The target was a bacterial protein annotated as twitching motility protein PilT, or possibly one domain of it.

Target sequence: MRLLVDSHVLLWWLEGGPGLSPAAFEAMADGANELFLSAASVWELSIKQSVGKLRVDVDLRAHAGEQGFTELPVTGAHASVVRDLPFHHKDPFDRMLVAQARVEGLTLVTADPALRAYDVAILPATG

Its site combined helical residues, including Trp13, Phe25, Met28, His63, Glu66 and Gln67, with Leu35 on a strand and loops around Gly16 and Gly31. The binder was a 64-residue, three-helix miniprotein.

Starting binder sequence: GPENVRQSPEAIKEMLIRLIREVRRLKAAGDPDNEERMRNLAIQIRQLRGKLSLDEYREVLRAV

Co-folded model of the target and the binder:
Amino acid sequence: MRLLVDSHVLLWWLEGGPGLSPAAFEAMADGANELFLSAASVWELSIKQSVGKLRVDVDLRAHAGEQGFTELPVTGAHASVVRDLPFHHKDPFDRMLVAQARVEGLTLVTADPALRAYDVAILPATG
Amino acid sequence: GPENVRQSPEAIKEMLIRLIREVRRLKAAGDPDNEERMRNLAIQIRQLRGKLSLDEYREVLRAV
Repeated sequence: MRLLVDSHVLLWWLEGGPGLSPAAFEAMADGANELFLSAASVWELSIKQSVGKLRVDVDLRAHAGEQGFTELPVTGAHASVVRDLPFHHKDPFDRMLVAQARVEGLTLVTADPALRAYDVAILPATG
Repeated sequence: GPENVRQSPEAIKEMLIRLIREVRRLKAAGDPDNEERMRNLAIQIRQLRGKLSLDEYREVLRAV
């Protein structure tokens, strides 16, 4: 599988957080699966750090790289798809991840049940 | 216990610490010839991380 993780899943995986379902955890540990980290998620987390809403002791991008995450840039093609997405969800970062997953053929790993309304492959991160 | 037997959490943690430090050393060197080796080490790190409990993995993170 080719897995695109959201920002919460990234934090749970890199910091040893307890939020991952056994299925999501096993899929992310499986060396046959490719893991992707979006620049949109890096941007979201950087905003939270800059405003004091998130504190982590490690460089998240460097730590993700050490575990084989491929960084996925945000392209004009990805951004254009966001315009045409049904308005099931208001969060611009999650909408960008949905767009990227559609364009790139990725499975989105997320705990957000609202994203299941989109026509994308989803691996539930919880429960 | 050799690699053919389920390794203890302590052996897995020691191996993870060593692999993470090696990937960091190769990254700091900046040699593009090491990219495939770093990718292979990263896969091993991820697989070993999958064998640890949350608390055991947190011990690795504190040690590196």

At the outset, the binder's first helix offered Arg24 to target Glu66. The second laid Arg46 and Arg49 against target Trp13, and the third placed Leu54 by target Gly16 and Tyr57 by target His63 and Gln67.

All structures and binding outcomes here were computed from predicted complexes, and none was measured. Each variant was made from the best design so far, called the parent, and compared with it. Edits always refer to binder residues.

## Variant 1: Val5Glu + Ile20Leu

Val5Glu + Ile20Leu was computed against the starting design, and the outcome was positive for binding. On the first helix, Ile20 had only grazed target Glu66, whereas leucine packed against it. Moving the branch point farther from the backbone may have improved the fit to the glutamate's methylene groups. Loop position 5 made no lasting contact in either form, though its contribution could not be excluded. Both edits were carried forward.

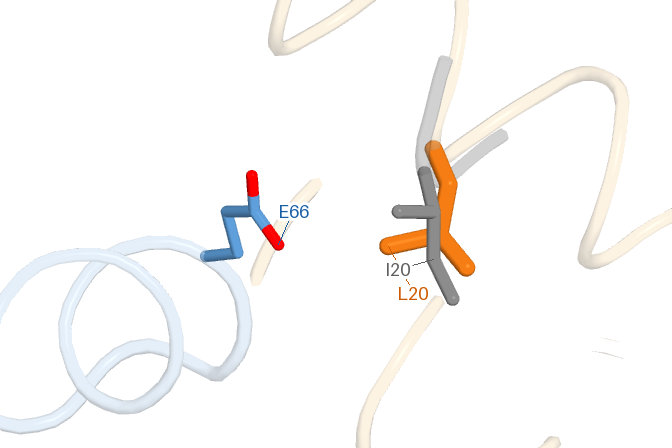
Ile20Leu beside target Glu66, with the old side chain gray, the new one orange and the target's residues blue. The close-ups each come from a single predicted structure, whose polar contacts are dashed; the text goes by what most predictions agree on, which may be fewer bonds.

## Variant 2: Arg46Leu + Leu54Met

Arg46Leu + Leu54Met gave what was probably a far worse binder, with no reliably predicted complex. Arg46 had lain against target Trp13, Met28, Leu35 and Gln67 while hydrogen-bonding to the backbone of Met28, Asp30, Asn33 and Gln67. Leucine has neither that reach nor a side-chain donor. This seemed a likelier cause than the mild exchange beside target Gly16, but the edits were not separated. The parent was retained.

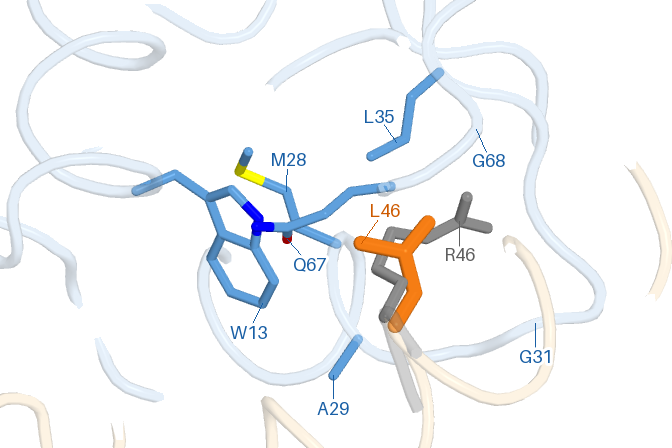
Arg46Leu laid onto the parent's pose, near target Trp13, Met28, Leu35 and Gln67.

## Variant 3: Gly50Phe + Arg58Tyr

Per the model, Gly50Phe + Arg58Tyr probably impaired recognition severely. Gly50, on the second helix, had lightly touched target Phe25 and Ala29, and Arg58, on the third, had brushed target Glu15 and Gly16. The variant could not be placed with confidence, so it remained unclear whether either new ring crowded the interface. Neither edit was kept.

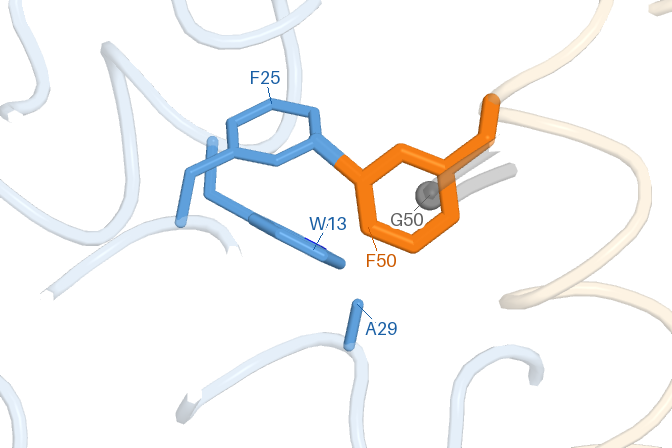
Gly50Phe with target Trp13, Phe25 and Ala29.

## Variant 4: Tyr57Leu

Here Tyr57Leu was examined. Predicted binding was greatly diminished, and no dependable binding arrangement emerged. The tyrosine had hydrogen-bonded to target Gln67 from the third helix, which a leucine side chain cannot do. As a lone edit, this showed that position 57 mattered, presumably through its hydroxyl, its ring or both. The tyrosine stayed.

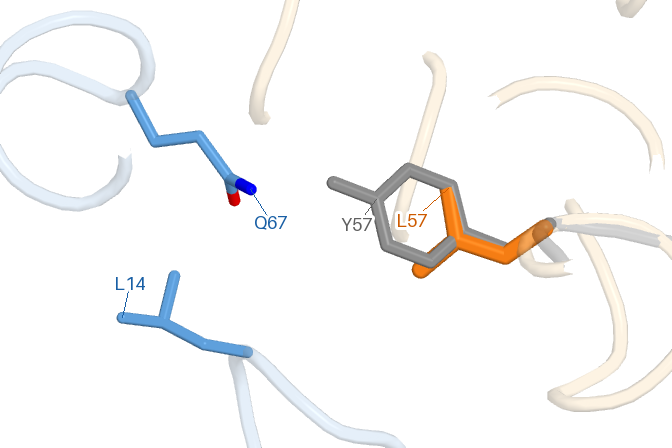
Tyr57Leu laid onto the parent's pose, beside target Leu14 and Gln67.

## Variant 5: Arg24Pro + Ala42Asn

Computed against the parent, Arg24Pro + Ala42Asn was strongly negative for binding and left the complex unresolved. Arg24 had formed a salt bridge with target Glu66. Proline removed the charge and, lacking a backbone NH, may also have distorted the first helix. Asparagine added polar bulk where Ala42 had fitted against target Glu66 and Gln67. Either could have been responsible, and both were dropped.

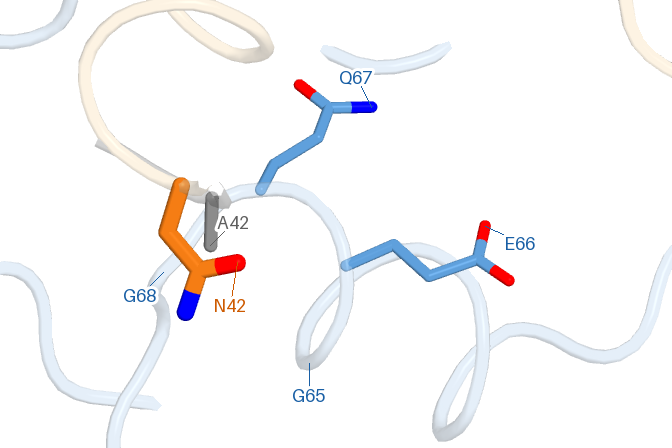
Ala42Asn beside target Gly65, Glu66, Gln67 and Gly68.

## Variant 6: Gln47Met + Leu54Arg

Gln47Met + Leu54Arg was predicted to be a roughly neutral change. Methionine rested on target Gly31, as glutamine had. Arg54 preserved leucine's contact with target Gly16 and added a hydrogen bond to its backbone, while binder Tyr57 gained packing against target Leu14. The new contacts brought no clear benefit, perhaps because an exposed hydrogen bond largely replaces one to water. The parent remained in place.

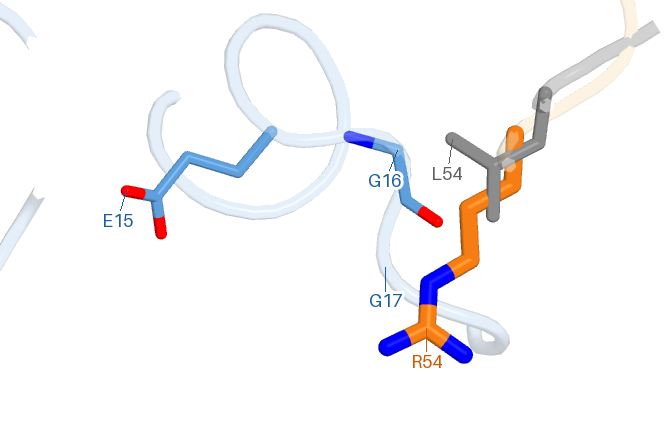
Leu54Arg beside target Glu15, Gly16 and Gly17.

## Variant 7: Arg39Lys + Leu54His

In the model, Arg39Lys + Leu54His probably enhanced recognition. Position 39, on the second helix, had no stable target contact before or after. His54 lay against target Gly16, as leucine had, so the contacts did not explain the gain. A flat, polar ring may suit the exposed backbone of a glycine loop, but neither edit was tested alone. The variant became the parent.

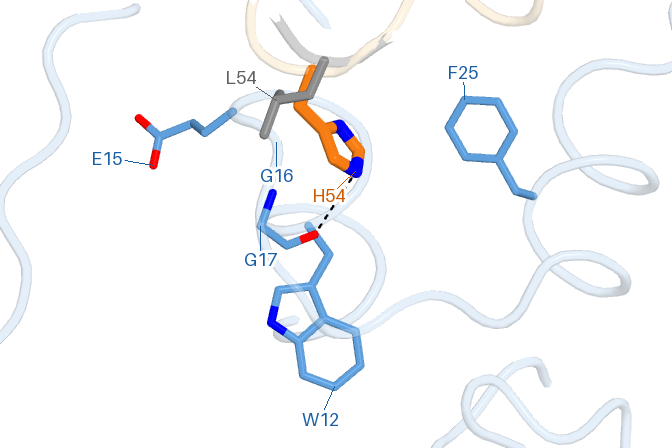
Leu54His with target Trp12, Glu15, Gly16, Gly17 and Phe25.

## Variant 8: His54Ser + Tyr57Asp

His54Ser + Tyr57Asp was examined next. Modelled binding fell sharply, and the binder found no convincing placement. The third helix lost both the ring that had covered target Gly16 and the tyrosine that had bonded to target Gln67. The short replacements probably could not span those distances. The result agreed with Tyr57Leu and said little about serine itself. Both edits were discarded.

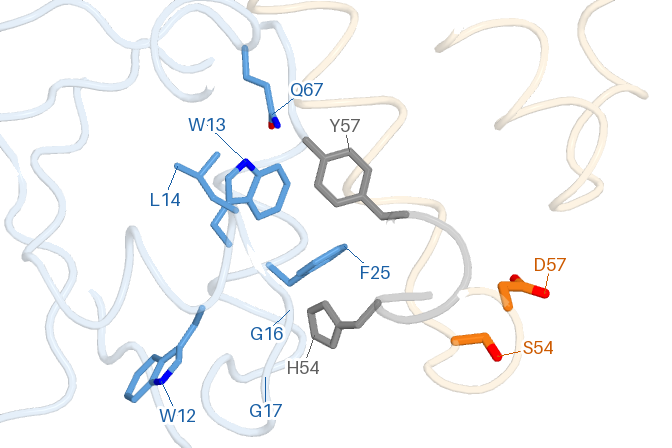
His54Ser + Tyr57Asp laid onto the parent's pose, near target Trp13, Leu14, Gly16 and Gln67.

## Variant 9: Gly50Phe

Gly50Phe, now alone, was computed to be negative for binding. Glycine had skimmed target Trp13, Phe25 and Ala29, whereas phenylalanine packed on Phe25, Glu26 and Ala29. Binder Ile45 gained contact with target Gln67, but binder Gln47 lost target Gly31. The ring may have shifted the second helix, costing more than its packing returned. Glycine was retained.

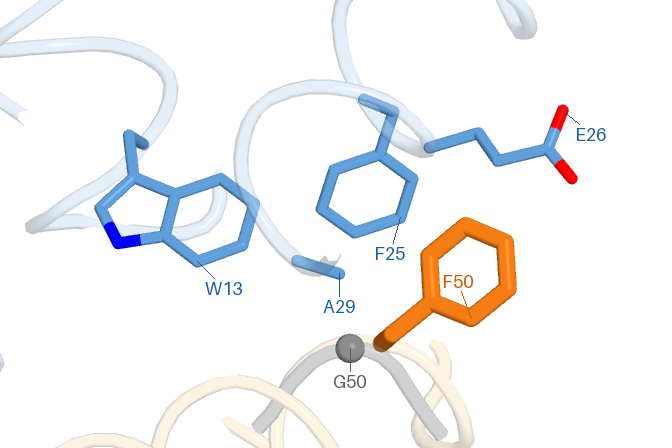
Gly50Phe with target Trp13, Phe25, Glu26 and Ala29.

## Variant 10: Ala42Gln + Arg49Lys

Ala42Gln + Arg49Lys probably made a much poorer binder, according to the prediction. Gln42 kept alanine's contact with target Gln67, reached Gly68 and hydrogen-bonded to the backbone of Gly65. Lys49 kept arginine's packing and backbone bond at target Trp13 but exchanged Phe25 for Leu14 and Gln67. Binder Gln47 again lost target Gly31. Extra bulk at 42 or loss of the flat guanidinium at 49 may have reseated the helix. Neither edit advanced.

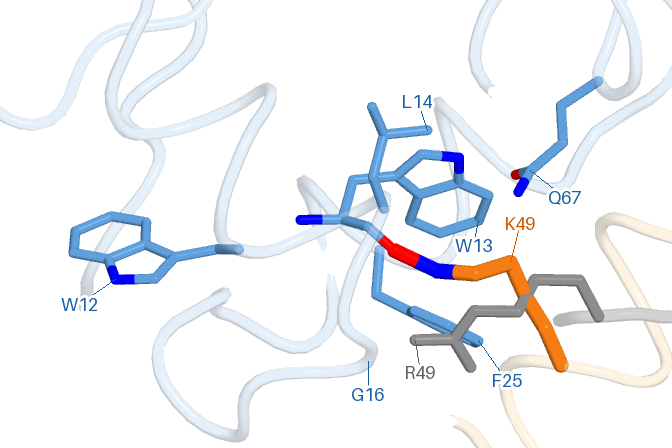
Arg49Lys among target Trp13, Leu14, Phe25 and Gln67.

## Variant 11: Arg24Lys + Arg58Phe

By the model's account, Arg24Lys + Arg58Phe probably weakened recognition substantially. Lys24 still touched target Glu66 but, despite its charge, lacked the salt bridge. Phe58 packed on target Glu15 and Gly16 in place of arginine's hydrogen bond to the Glu15 backbone. Binder Ile45 gained target Gln67, while Arg46 lost its packing there and Ile43 left target Gly31. Packing apparently did not compensate for the lost polar bonds, and the parent stood.

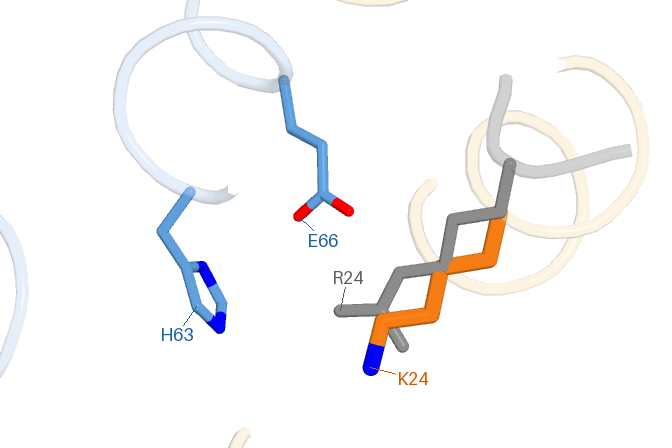
Arg24Lys beside target His63 and Glu66.

## Variant 12: Val23Ile + Arg49Leu

With Val23Ile + Arg49Leu, predicted binding was greatly reduced. Isoleucine preserved valine's contact with target Glu66. Arg49 had packed on target Trp13 and Phe25 and bonded to the Trp13 backbone, but leucine only brushed Phe25 and Gln67. Binder His54 also came away from target Gly16. The contacts pointed to position 49, although the pairing prevented proof. Both edits were set aside.

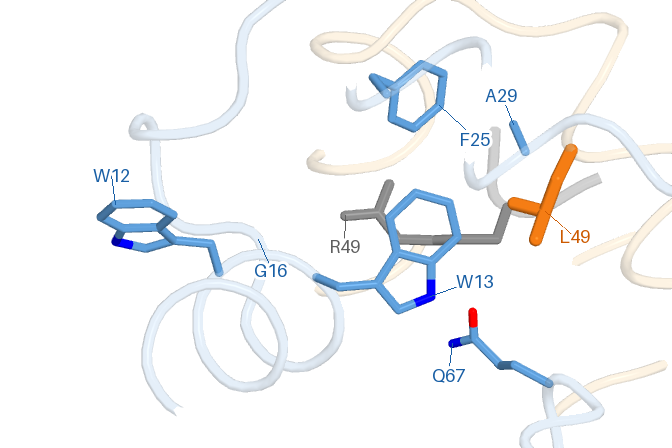
Arg49Leu near target Trp13, Phe25, Ala29 and Gln67.

## Variant 13: Leu16Met

The computed outcome for Leu16Met was positive for binding. Neither residue at this first-helix position made persistent contact with the target, yet binder Tyr57 gained a hydrogen bond to the backbone of target Leu14. The flexible methionine may have adjusted packing between the binder's helices, but the contacts did not establish a mechanism. The edit was carried forward.

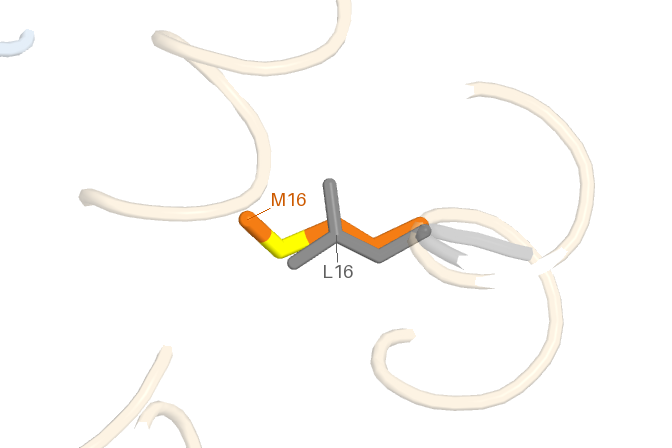
Leu16Met, with no target residue close enough to be drawn.

## Variant 14: Arg49Leu + His54Gln

Arg49Leu + His54Gln yielded a binder predicted to be far weaker. Leu49 touched target Trp13 and Ala29 but lost Phe25 and the bond to the Trp13 backbone. His54 had bonded to the backbone of target Gly16 and covered Gly16, Gly17, Pro18 and Phe25, whereas glutamine bonded to the Gly17 backbone and packed only on Phe25.

Binder Tyr57 gained packing and hydrogen bonds at target Trp13, but Arg46 lost its packing on target Trp13 and Met28, and Ala42 left target Gln67. This suggested a less favorable seating of the whole binder, and the parent was kept.

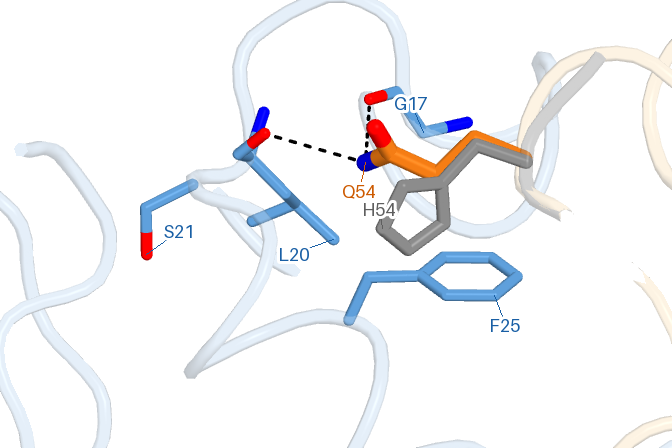
His54Gln near target Gly17, Leu20, Ser21 and Phe25, with the parent laid onto the new pose.

## Variant 15: Arg46Lys + Tyr57Trp

Per the model, Arg46Lys + Tyr57Trp probably damaged recognition badly, leaving no credible complex. Lysine kept the charge but lacked the broad guanidinium that had bonded to the backbone of target Met28, Asp30, Asn33 and Gln67. Tryptophan was larger than tyrosine and had no hydroxyl, so it probably could not reproduce the bonds to target Leu14 and Gln67. The separate costs were unknown, and neither edit was adopted.

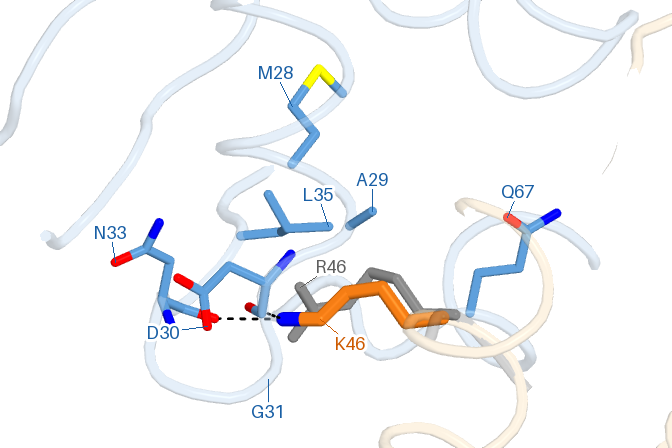
Arg46Lys with target Met28, Asp30, Asn33, Leu35 and Gln67.

## Variant 16: Ala42Phe + Arg49Leu

Here Ala42Phe + Arg49Leu was examined. Expected binding dropped steeply, and the binder's position became uncertain. A large ring replaced the methyl group nestled against target Glu66 and Gln67, while leucine again removed arginine's capacity to bond to the target Trp13 backbone. Crowding at 42 was plausible, but every enlargement there had been paired with another suspect edit. The parent was unchanged.

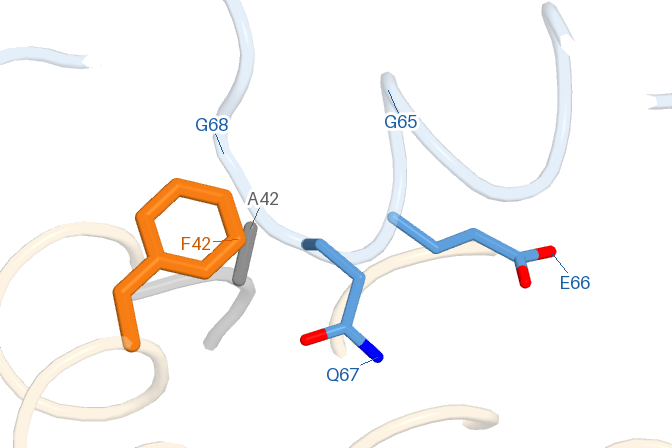
Ala42Phe beside target Gly65, Glu66, Gln67 and Gly68.

## Variant 17: Leu52Phe + Arg58Phe

Computed against the parent, Leu52Phe + Arg58Phe was strongly negative for binding. Loop residue 52 lost its faint contact with target Phe25. Position 58 gave up a hydrogen bond to the target Gly16 backbone and packed on target Asp57 instead. Binder Leu61 reached target Val58 and Ile45 reached target Gln67, while binder Gln47 lost target Gly31 and Tyr57 lost its bond to target Leu14. The third helix seemed to have shifted, and both edits were abandoned.

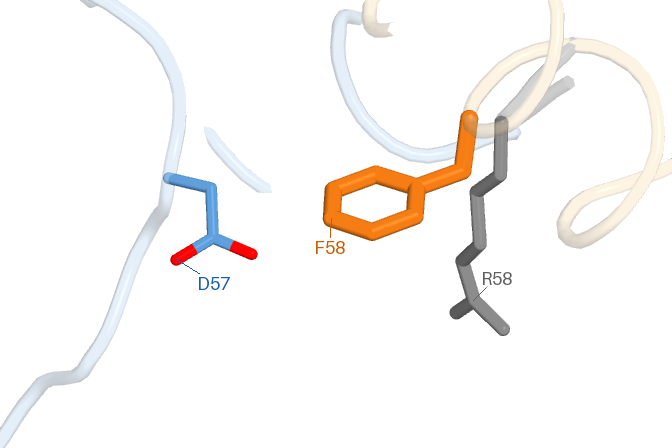
Arg58Phe beside target Asp57, with the parent laid onto the new pose.

## Variant 18: Val23Leu + Gln47Met

Val23Leu + Gln47Met gave a probably better binder in the prediction. Valine had scarcely reached target Glu66 in this parent, and the longer leucine packed against it. Met47 maintained contact with target Gly31, while binder Arg46 lost its packing on target Met28. The leucine's reach offered an explanation, particularly as Gln47Met had earlier belonged to a neutral pair, but neither edit was isolated. Both were kept.

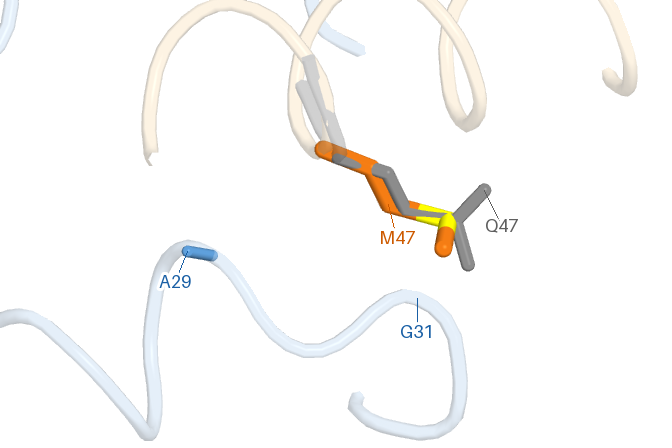
Gln47Met beside target Ala29 and Gly31.

## The resulting design

Variant 18 was the best overall, with a confidently modelled interface and far better predicted binding than the start. It carried Val5Glu + Leu16Met + Ile20Leu + Val23Leu + Arg39Lys + Gln47Met + Leu54His.

Final binder sequence: GPENERQSPEAIKEMMIRLLRELRRLKAAGDPDNEERMKNLAIQIRMLRGKLSHDEYREVLRAV

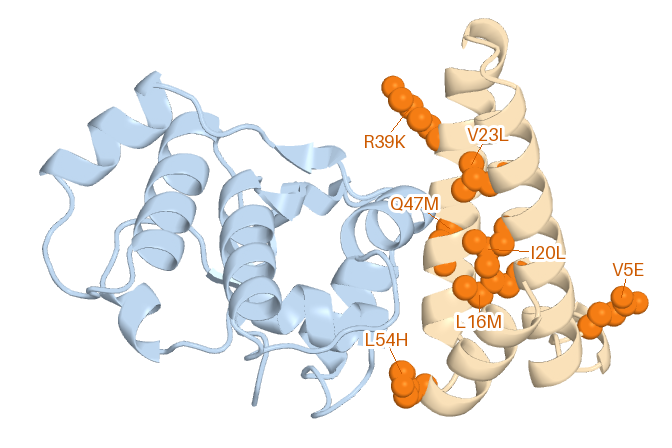
The final complex, with the target pale blue, the binder pale orange and side chains that differ from the start as orange spheres.

## What the target favored

The predictions favored a core of long side chains that both packed and hydrogen-bonded. Binder Arg46 engaged target Trp13, Leu35 and the surrounding backbone, Arg49 lay against Trp13, and Tyr57 linked target Leu14 and Gln67. Arg24 supplied the salt bridge to target Glu66. Every variant replacing one of these was predicted to be far worse, even with lysine for arginine, although only Tyr57 was tested alone.

Around that core, the predictions favored leucines at binder positions 20 and 23 against target Glu66, a small alanine at 42 and histidine at 54 along the target Gly16 loop. Methionine or glutamine at 47 could cover target Gly31, and methionine at 16 appeared to help indirectly. They disfavored phenylalanine at 50 and, on paired evidence only, larger residues at 42 and aromatic rings at 58. New contacts were a poor guide to predicted binding when they came at the expense of the existing polar bonds.